Designing a nanobody against a bacterial guanylate kinase

The target is guanylate kinase from an Acidobacteriota bacterium, an enzyme that phosphorylates GMP to GDP. The site combines a loop running through V49, D50, F55 and V57, a helix bearing K61, and a second helix presenting P87, W88, E91 and V92.

Target sequence: MIQHPGNVFVVSAPSGTGKSTLSQRLIERVPDLVFSTSVTTRPPRTGEVDGQDYFFVDDAKFDAMVRAGDFVEWVQVYERRYGTSRPWLEEVLASGKDVLLDIETTGALNIRRAIPDAVMIFILPPSAEALEGRLRGRGKDSEEQVRLRLQHARHEMDLYHAYDFLIVNDDLERAYRQFESVIWATRARKERMLGAAQAILGGFPKG

The binder is a 113-residue nanobody, numbered sequentially along its chain rather than by an antibody convention.

Starting sequence: EVQLVESGGGVVQPGGSLRLSCVASRITLRGSFVAWYRQTPGNQRDWLATIINDGTTKYADSVKGRFTVSRDNAKNTVYLQMNSLRPEDTALYYCRDINRNYWGQGTLVTVSS

A model of the two together, with the target as the first chain:
Amino acid sequence: MIQHPGNVFVVSAPSGTGKSTLSQRLIERVPDLVFSTSVTTRPPRTGEVDGQDYFFVDDAKFDAMVRAGDFVEWVQVYERRYGTSRPWLEEVLASGKDVLLDIETTGALNIRRAIPDAVMIFILPPSAEALEGRLRGRGKDSEEQVRLRLQHARHEMDLYHAYDFLIVNDDLERAYRQFESVIWATRARKERMLGAAQAILGGFPKG
Amino acid sequence: EVQLVESGGGVVQPGGSLRLSCVASRITLRGSFVAWYRQTPGNQRDWLATIINDGTTKYADSVKGRFTVSRDNAKNTVYLQMNSLRPEDTALYYCRDINRNYWGQGTLVTVSS
């Protein structure tokens, strides 16, 4: 088995694009790919499992982690904070496994700064109409709230130029194949395979 | 409050064995990466072993073949089995939840010659 350091993949998408479905399928089908579980100050909701849905901490612990440099990235969303554990990420990558980070655009830009080699993937809805239909189908938002969410989504999507890959989720099976292909292609990049190539060449007689 | 509690330390003769336990309260270790470290006076904590959530393990060269880390999720416990102990293994032993960076208080192991 050929061993190499793990890769970091970042996926971002506006709400309602099917990112969760694509990501879940990827984790289930692609070996040696670990999904990132965030550390959060938010209390558990009914049915959430500590260590699976989130790593729950109080504010004091989160603050201590910030001061210690224990986050690769973190964000504040209203009164709650979310972050990606640096010691955990380093451990996964050192084991030779890849990591999939499901992060909104601000956090993704922070990852790019901290890890220039991160592979950044943006998933787009098939059209503005499709996204609007999904947002209205939730049934609890006023017309004003829907407009604001669409404006926010537009702003998020304007950041696509900072991403390495763009995937339109107009057909789930095709979008999944594209998503999976990014993972496999990255694993085969020359820079990641140099050690394996050198080991193989070392088994051949020198001329 | 969240606590990691190490136990199982004590005094043992060279060549002996000890099994350390790390039990967590108020958090679940099942999903965490858990590591063992040791520290002698005046020195930094030295990494020894890590067990990740899928059971994969990694060891420092100084303990490979002598120490084994394992996990019992039903007991919310991680173990360090230490065999063929040497006087230089005398140290304070700590466990750590890597994901949230919680540390235990440590358990002392003394290998008397």
């Amino acid at each position: 088995m050929i061993q190499h350091p793990g890769n970091v993949f970042v996926v971002s998408a506006p709400s309602g694009t099917g990112k969760s479905t694509l990501s879940q399928r990827l984790i289930e089908r692609v070996p040696d790919l670990v999904f990132s579980t965030s550390v959060t100050t938010r209390p558990p909701r009914t049915g959430e499992v500590d260590g699976q849905d989130y790593f729950f901490v109080d504010d004091a612990k989160f603050d201590a982690m910030v001061r210690a440099g224990d986050f690769v990235e973190w964000v504040q969303v209203y009164e709650r904070r979310y972050g990606t554990s640096r010691p955990w990420l380093e451990e996964v990558l050192a084991s030779g496994k890849d990591v999939l980070l499901d992060i909104e655009t601000t956090g993704a830009l922070n990852i790019r700064r901290a890890i220039p080699d991160a592979v950044m993937i943006f998933i787009l809805p098939p059209s503005a109409e499709a996204l609007e239909g999904r947002l209205r189908g939730r049934g609890k938002d006023s017309e004003e709230q829907v407009r604001l969410r669409l404006q926010h989504a537009r702003h998020e999507m304007d950041l696509y130029h900072a991403y390495d890959f763009l995937i339109v989720n107009d057909d789930l099976e095709r979008a999944y194949r594209q998503f999976e292909s990014v993972i496999w292609a990255t694993r085969a990049r020359k820079e990641r395979m140099l050690g394996a190539a050198q080991a193989i060449l070392g088994g051949f007689p020198k001329g | 409050e969240v606590q990691l509690v190490e136990s199982g330390g004590g005094v043992v003769q060279p060549g002996g064995s000890l099994r350390l336990s790390c039990v967590a309260s108020r958090i679940t270790l099942r999903g965490s990466f858990v590591a063992w470290y040791r520290q002698t006076p005046g020195n930094q904590r030295d990494w020894l072993a890590t067990i990740i959530n899928d059971g994969t393990t990694k060891y420092a060269d100084s303990v490979k073949g002598r120490f084994t880390v394992s996990r019992d999720n039903a007991k919310n416990t991680v173990y360090l089995q230490m065999n063929s102990l040497r006087p230089e293994d005398t140290a304070l032993y700590y466990c750590r939840d890597i994901n949230r960076n919680y540390w235990g208080q440590g358990t002392l192991v003394t290998v008397s010659s």

All structures and binding effects described here are computed, not measured. Each design makes one swap in the binder and is compared with the incumbent, the best design so far.

1. The first swap is F33L, in CDR1, where phenylalanine rests against the target's W88, E91 and V92. The change is predicted to be neutral, and the starting design remains the incumbent. Leucine reaches the same residues, while binder K58 gains a hydrogen bond to the backbone of target A94. A smaller hydrophobic side chain can apparently cover this patch.

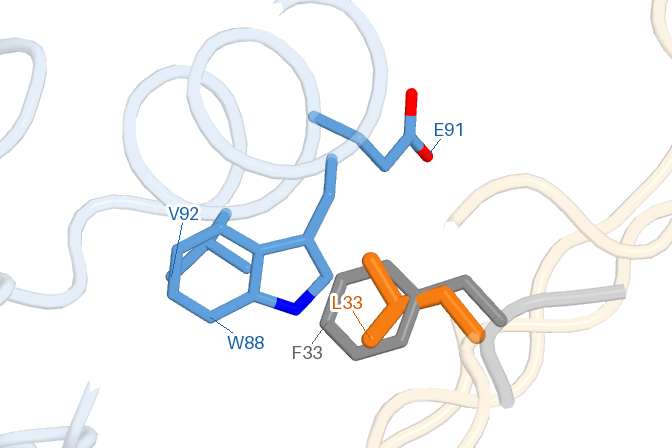
F33L beside target W88, E91 and V92, with the old side chain gray, the new one orange and target residues blue. Throughout, dashed lines are the polar contacts of just the one model drawn; some don't hold up in repeat predictions, and the text doesn't count them.

2. N101R replaces a CDR3 asparagine that lies against target D70, hydrogen-bonds to it, and bonds to target K61 through its backbone. This design is far less likely to bind, by the model, and is dropped. It has no reliable placement on the target. Although arginine complements the charge of D70, it may be too long for a space that suits a short amide.

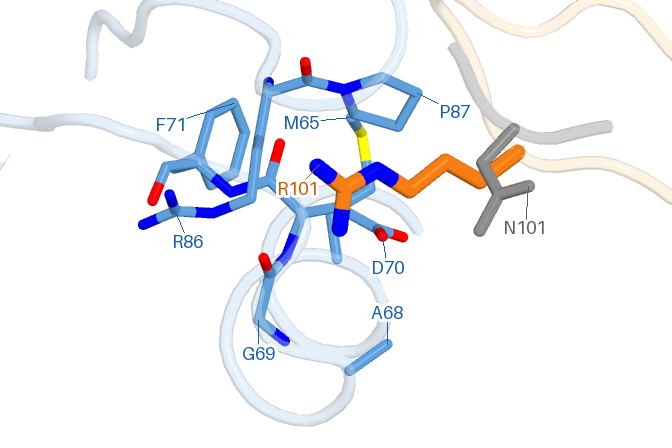
N101R laid onto the earlier design's pose, with target M65, D70, F71, R86 and P87.

3. In CDR1, G31Y puts a side chain where glycine only grazes the target's G51 and F55. The swap is predicted to strengthen binding, and this design becomes the incumbent. Tyrosine lies against target V49, G51 and Q52 and hydrogen-bonds to Q52, while binder R100 gains a hydrogen bond to the backbone of target F56. The benefit probably comes from covering loop surface that glycine leaves exposed.

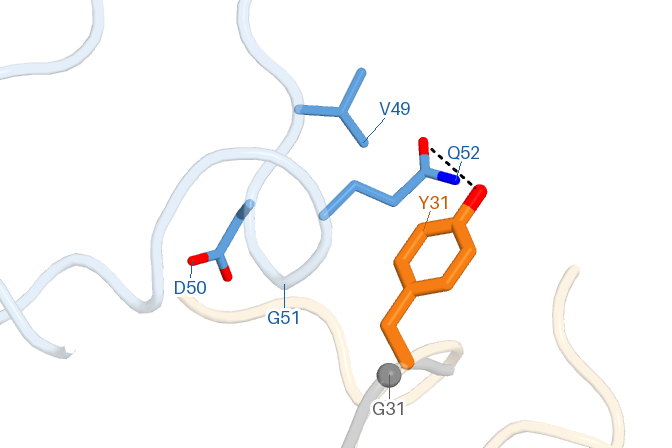
G31Y with target V49, D50, G51 and Q52.

4. R96I alters the base of CDR3, where arginine makes only glancing contact with target P87. The design is predicted to bind much more weakly and is set aside. The model finds no dependable arrangement for the complex. So little contact cannot explain the loss, and arginine may instead help shape the binder's own loop.

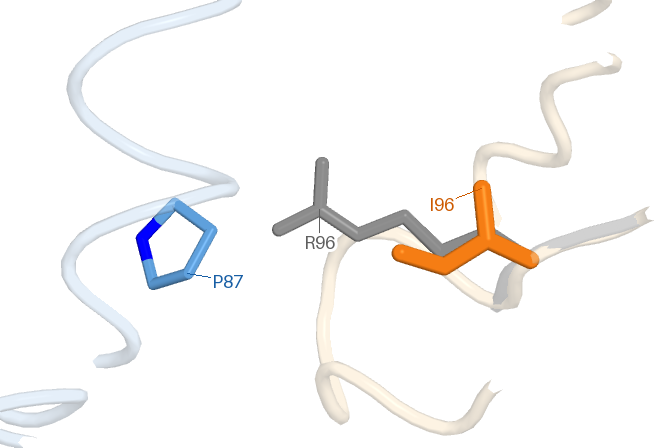
R96I laid onto the earlier design's pose, near target P87.

5. The CDR1 swap I27T replaces an isoleucine that just brushes target D50. It is predicted to be strongly deleterious, so isoleucine stays. The variant's position on the target is uncertain, and the interface offers no explanation. One possibility is that the hydrophobic side chain anchors CDR1 to the body of the nanobody.

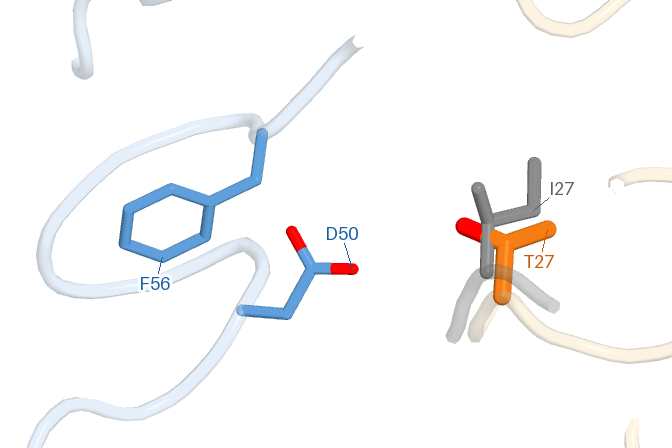
I27T with target D50 and F56.

6. F33Y adds a hydroxyl to the binder ring that meets target W88, E91 and V92. The design is predicted to bind more tightly and takes over as the incumbent, carrying Y31 and Y33. Tyrosine touches the same residues, so the contacts do not account for the gain. Its polar tip may suit the edge of a greasy patch bordered by glutamate better than phenylalanine or leucine does.

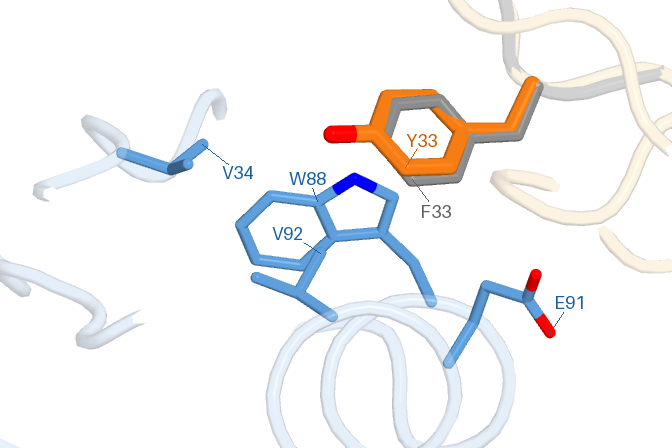
F33Y with target V34, W88, E91 and V92.

7. R100D reverses a charge in CDR3. The arginine forms a salt bridge with target D50, lies across F55 and V57, and hydrogen-bonds to the F56 backbone, while its own backbone bonds to K61. The swap is predicted to impair binding severely and is discarded. No convincing bound structure emerges. Aspartate would probably repel D50, and it is too short to replace the arginine's packing.

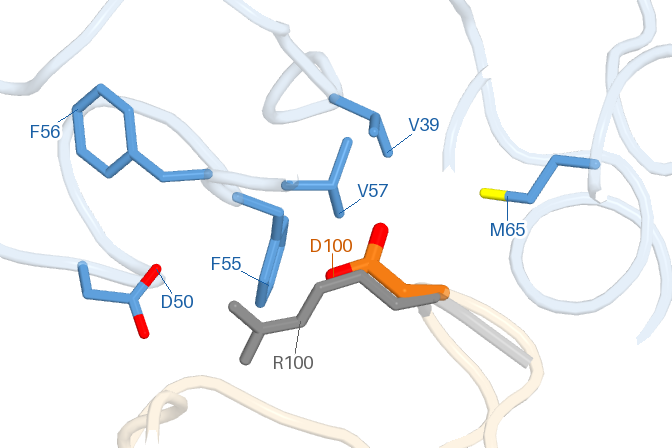
R100D laid onto the earlier design's pose, with target V39, D50, F55, F56, V57 and M65.

8. R100K exchanges the same arginine, the partner of target D50, F55 and V57, for another positive residue. By the model, this design is much less likely to bind, and R100 is retained. The nanobody docks differently, with lysine touching the target's L33 and hydrogen-bonding to the backbone of target I27, V30 and L33. Charge alone seems insufficient at the original site, which probably needs arginine's flat guanidinium group and its several hydrogen-bond donors.

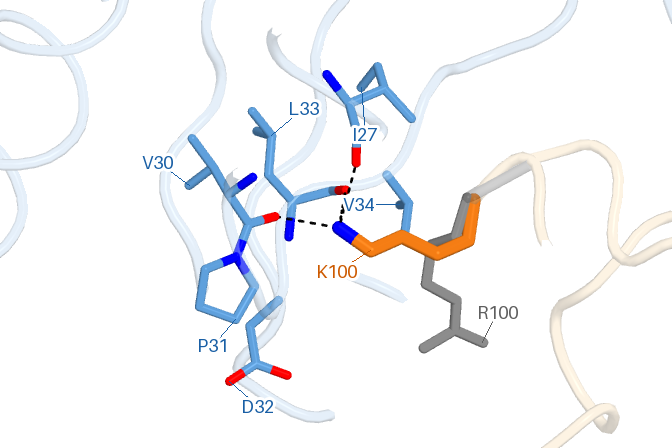
R100K with the old binder laid onto the new pose, near target I27, V30 and L33.

9. N99P replaces a CDR3 asparagine that sits against target F55 and W88 and makes a backbone hydrogen bond to S85. The swap is predicted to improve binding, and P99 joins Y31 and Y33 in the new incumbent. Proline keeps these contacts. Elsewhere, binder D54 regains a salt bridge with target K97 seen in the starting design, and binder I98 loses touch with W88. The compact, nonpolar ring plausibly suits its aromatic neighbors and stiffens the loop, while its carbonyl can still accept a hydrogen bond.

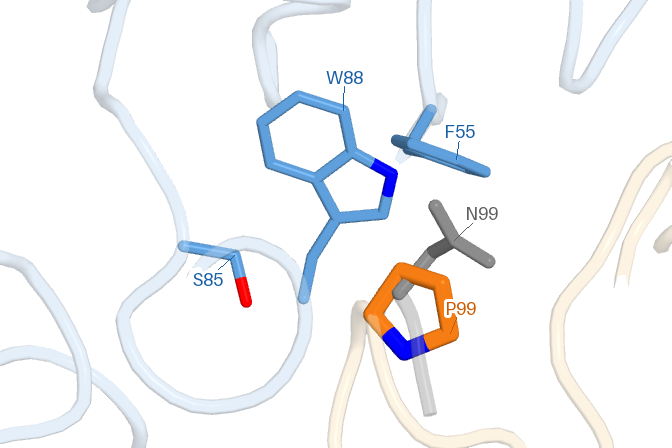
N99P with target F55, S85 and W88.

10. With R96F, an aromatic ring replaces the binder arginine that skims target P87. Binding is predicted to weaken, and the incumbent stands. Phenylalanine makes no persistent contact with the target, and binder N101 no longer nestles against D70. As both hydrophobic replacements fare poorly, R96 may support CDR3 through its charge or hydrogen bonding.

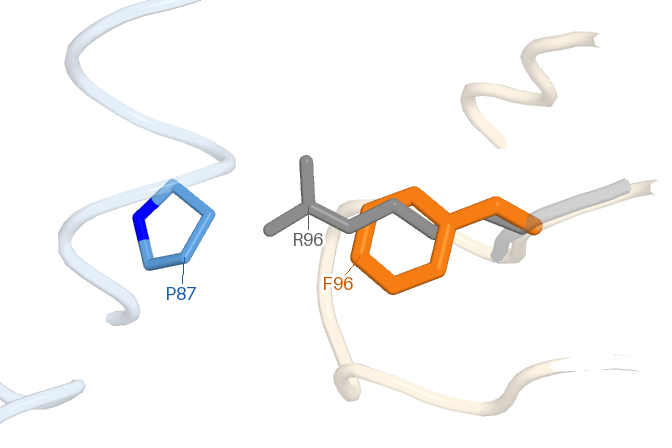
R96F near target P87.

11. P99W enlarges the binder residue that meets target F55 and W88 and bonds to S85. This design is predicted to bind far more weakly, so proline is kept. Tryptophan preserves those contacts and adds packing and a backbone-directed hydrogen bond at target T37, while binder S32, I98 and N101 also gain contacts. However, the salt bridges from binder D54 to target K97 and binder K58 to target E91 disappear. The bulky ring may shift the binder, and the extra contact evidently does not compensate.

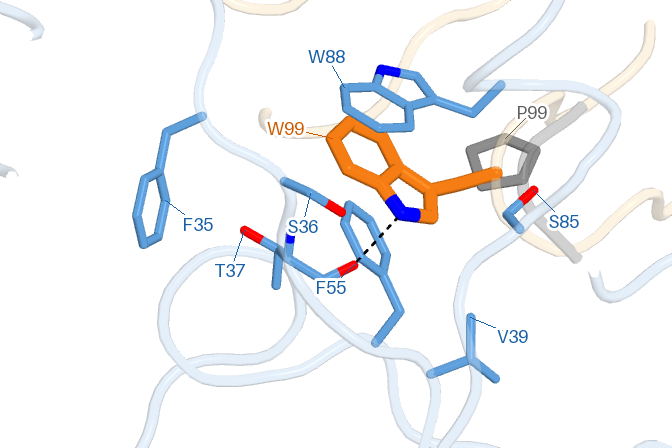
P99W with target T37, V39, F55, S85 and W88.

12. I27S places serine at the CDR1 position where isoleucine lightly touches target D50. The swap is predicted to be deleterious and is not carried forward. Serine's contact with D50 is equally marginal, leaving the result unexplained by the interface. Like the threonine result, it is consistent with a structural role for isoleucine within the binder.

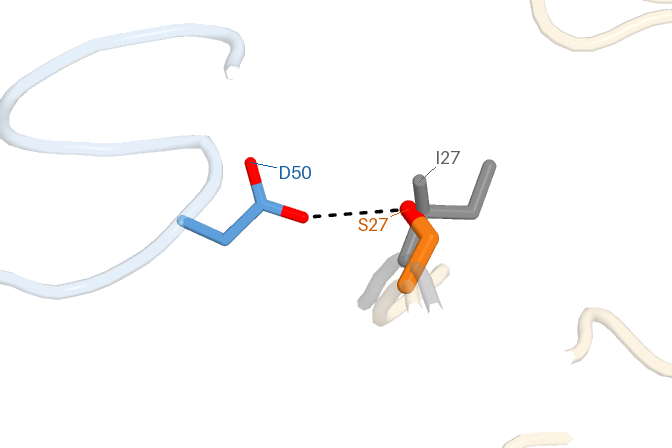
I27S near target D50.

13. T28P changes a CDR1 threonine that rests on target D50 and hydrogen-bonds to it through the backbone. Predicted binding is essentially unchanged, and the incumbent keeps T28. Proline still touches D50 but, lacking an amide hydrogen, gives up the bond, while binder N101 gains contact with target P87. That bond may be dispensable, or its loss may be offset by a stiffer loop.

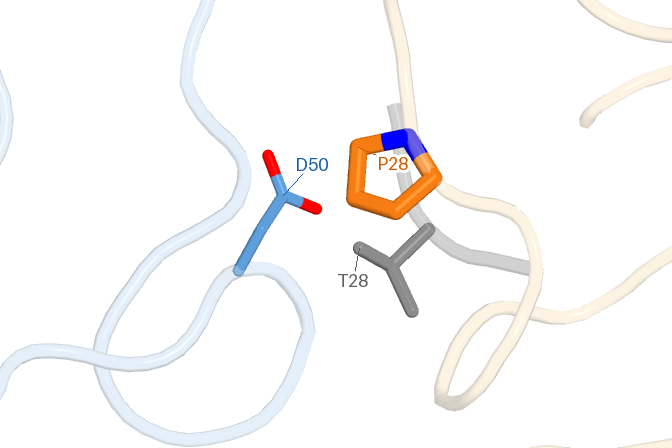
T28P beside target D50.

14. Y31K substitutes lysine for the binder tyrosine covering target V49, G51 and Q52. The design is about as likely to bind, by the model, and does not displace the incumbent. Lysine touches only G51, which suggests that the ring's wider coverage is not essential.

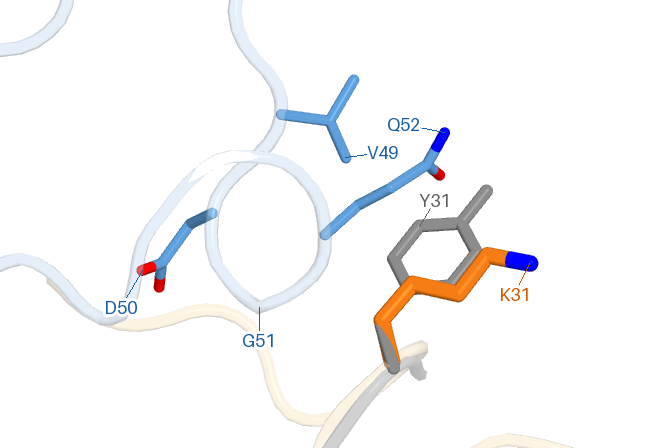
Y31K with target V49, D50, G51 and Q52.

15. Y31L sets an aliphatic side chain in place of that tyrosine on target V49, G51 and Q52. The predicted effect is neutral, and tyrosine remains. Leucine contacts G51 and Q52. Tyrosine, lysine and leucine all reach G51, so having a substantial side chain here may matter more than its chemistry.

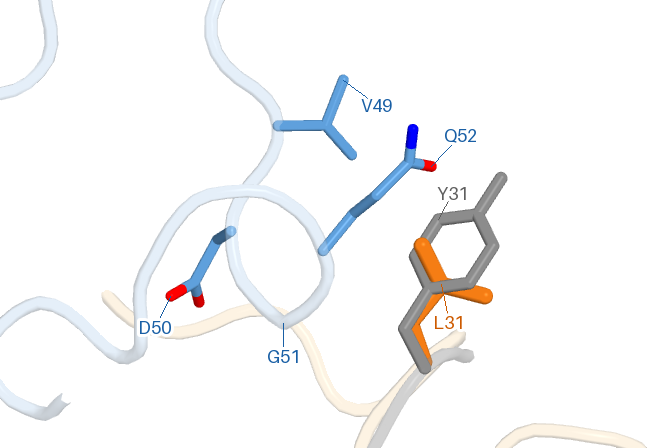
Y31L with target V49, D50, G51 and Q52.

The best design overall is design 9, which combines G31Y, F33Y and N99P. It is predicted to bind far more tightly than the starting nanobody, and its interface is modelled with confidence.

Final sequence: EVQLVESGGGVVQPGGSLRLSCVASRITLRYSYVAWYRQTPGNQRDWLATIINDGTTKYADSVKGRFTVSRDNAKNTVYLQMNSLRPEDTALYYCRDIPRNYWGQGTLVTVSS

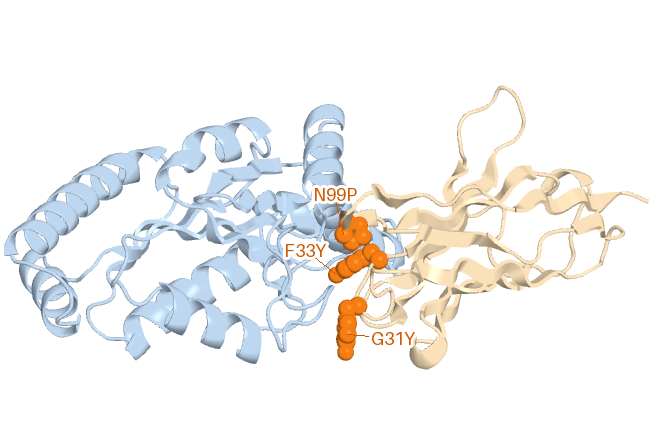
The final complex, with the target pale blue, the binder pale orange and the side chains that differ from the start as orange spheres.

The predictions favor a binder whose CDR3 carries the center of the interface. They call for arginine at 100 to pair with target D50 and lie over F55 and V57, a compact proline at 99 against F55 and W88, and asparagine at 101 beside D70. In CDR1, they favor tyrosine at 33 on the W88, E91 and V92 patch, and a side chain at 31 that reaches G51, whether tyrosine, leucine or lysine. Position 28 accepts threonine or proline. Binder D54 and K58 add salt bridges to target K97 and E91, although neither is tested by a swap.

The predictions disfavor tryptophan at 99, arginine at 101, and aspartate or even lysine at 100. They also argue against small polar residues in place of binder I27 and hydrophobic ones in place of R96, even though both positions hardly meet the target.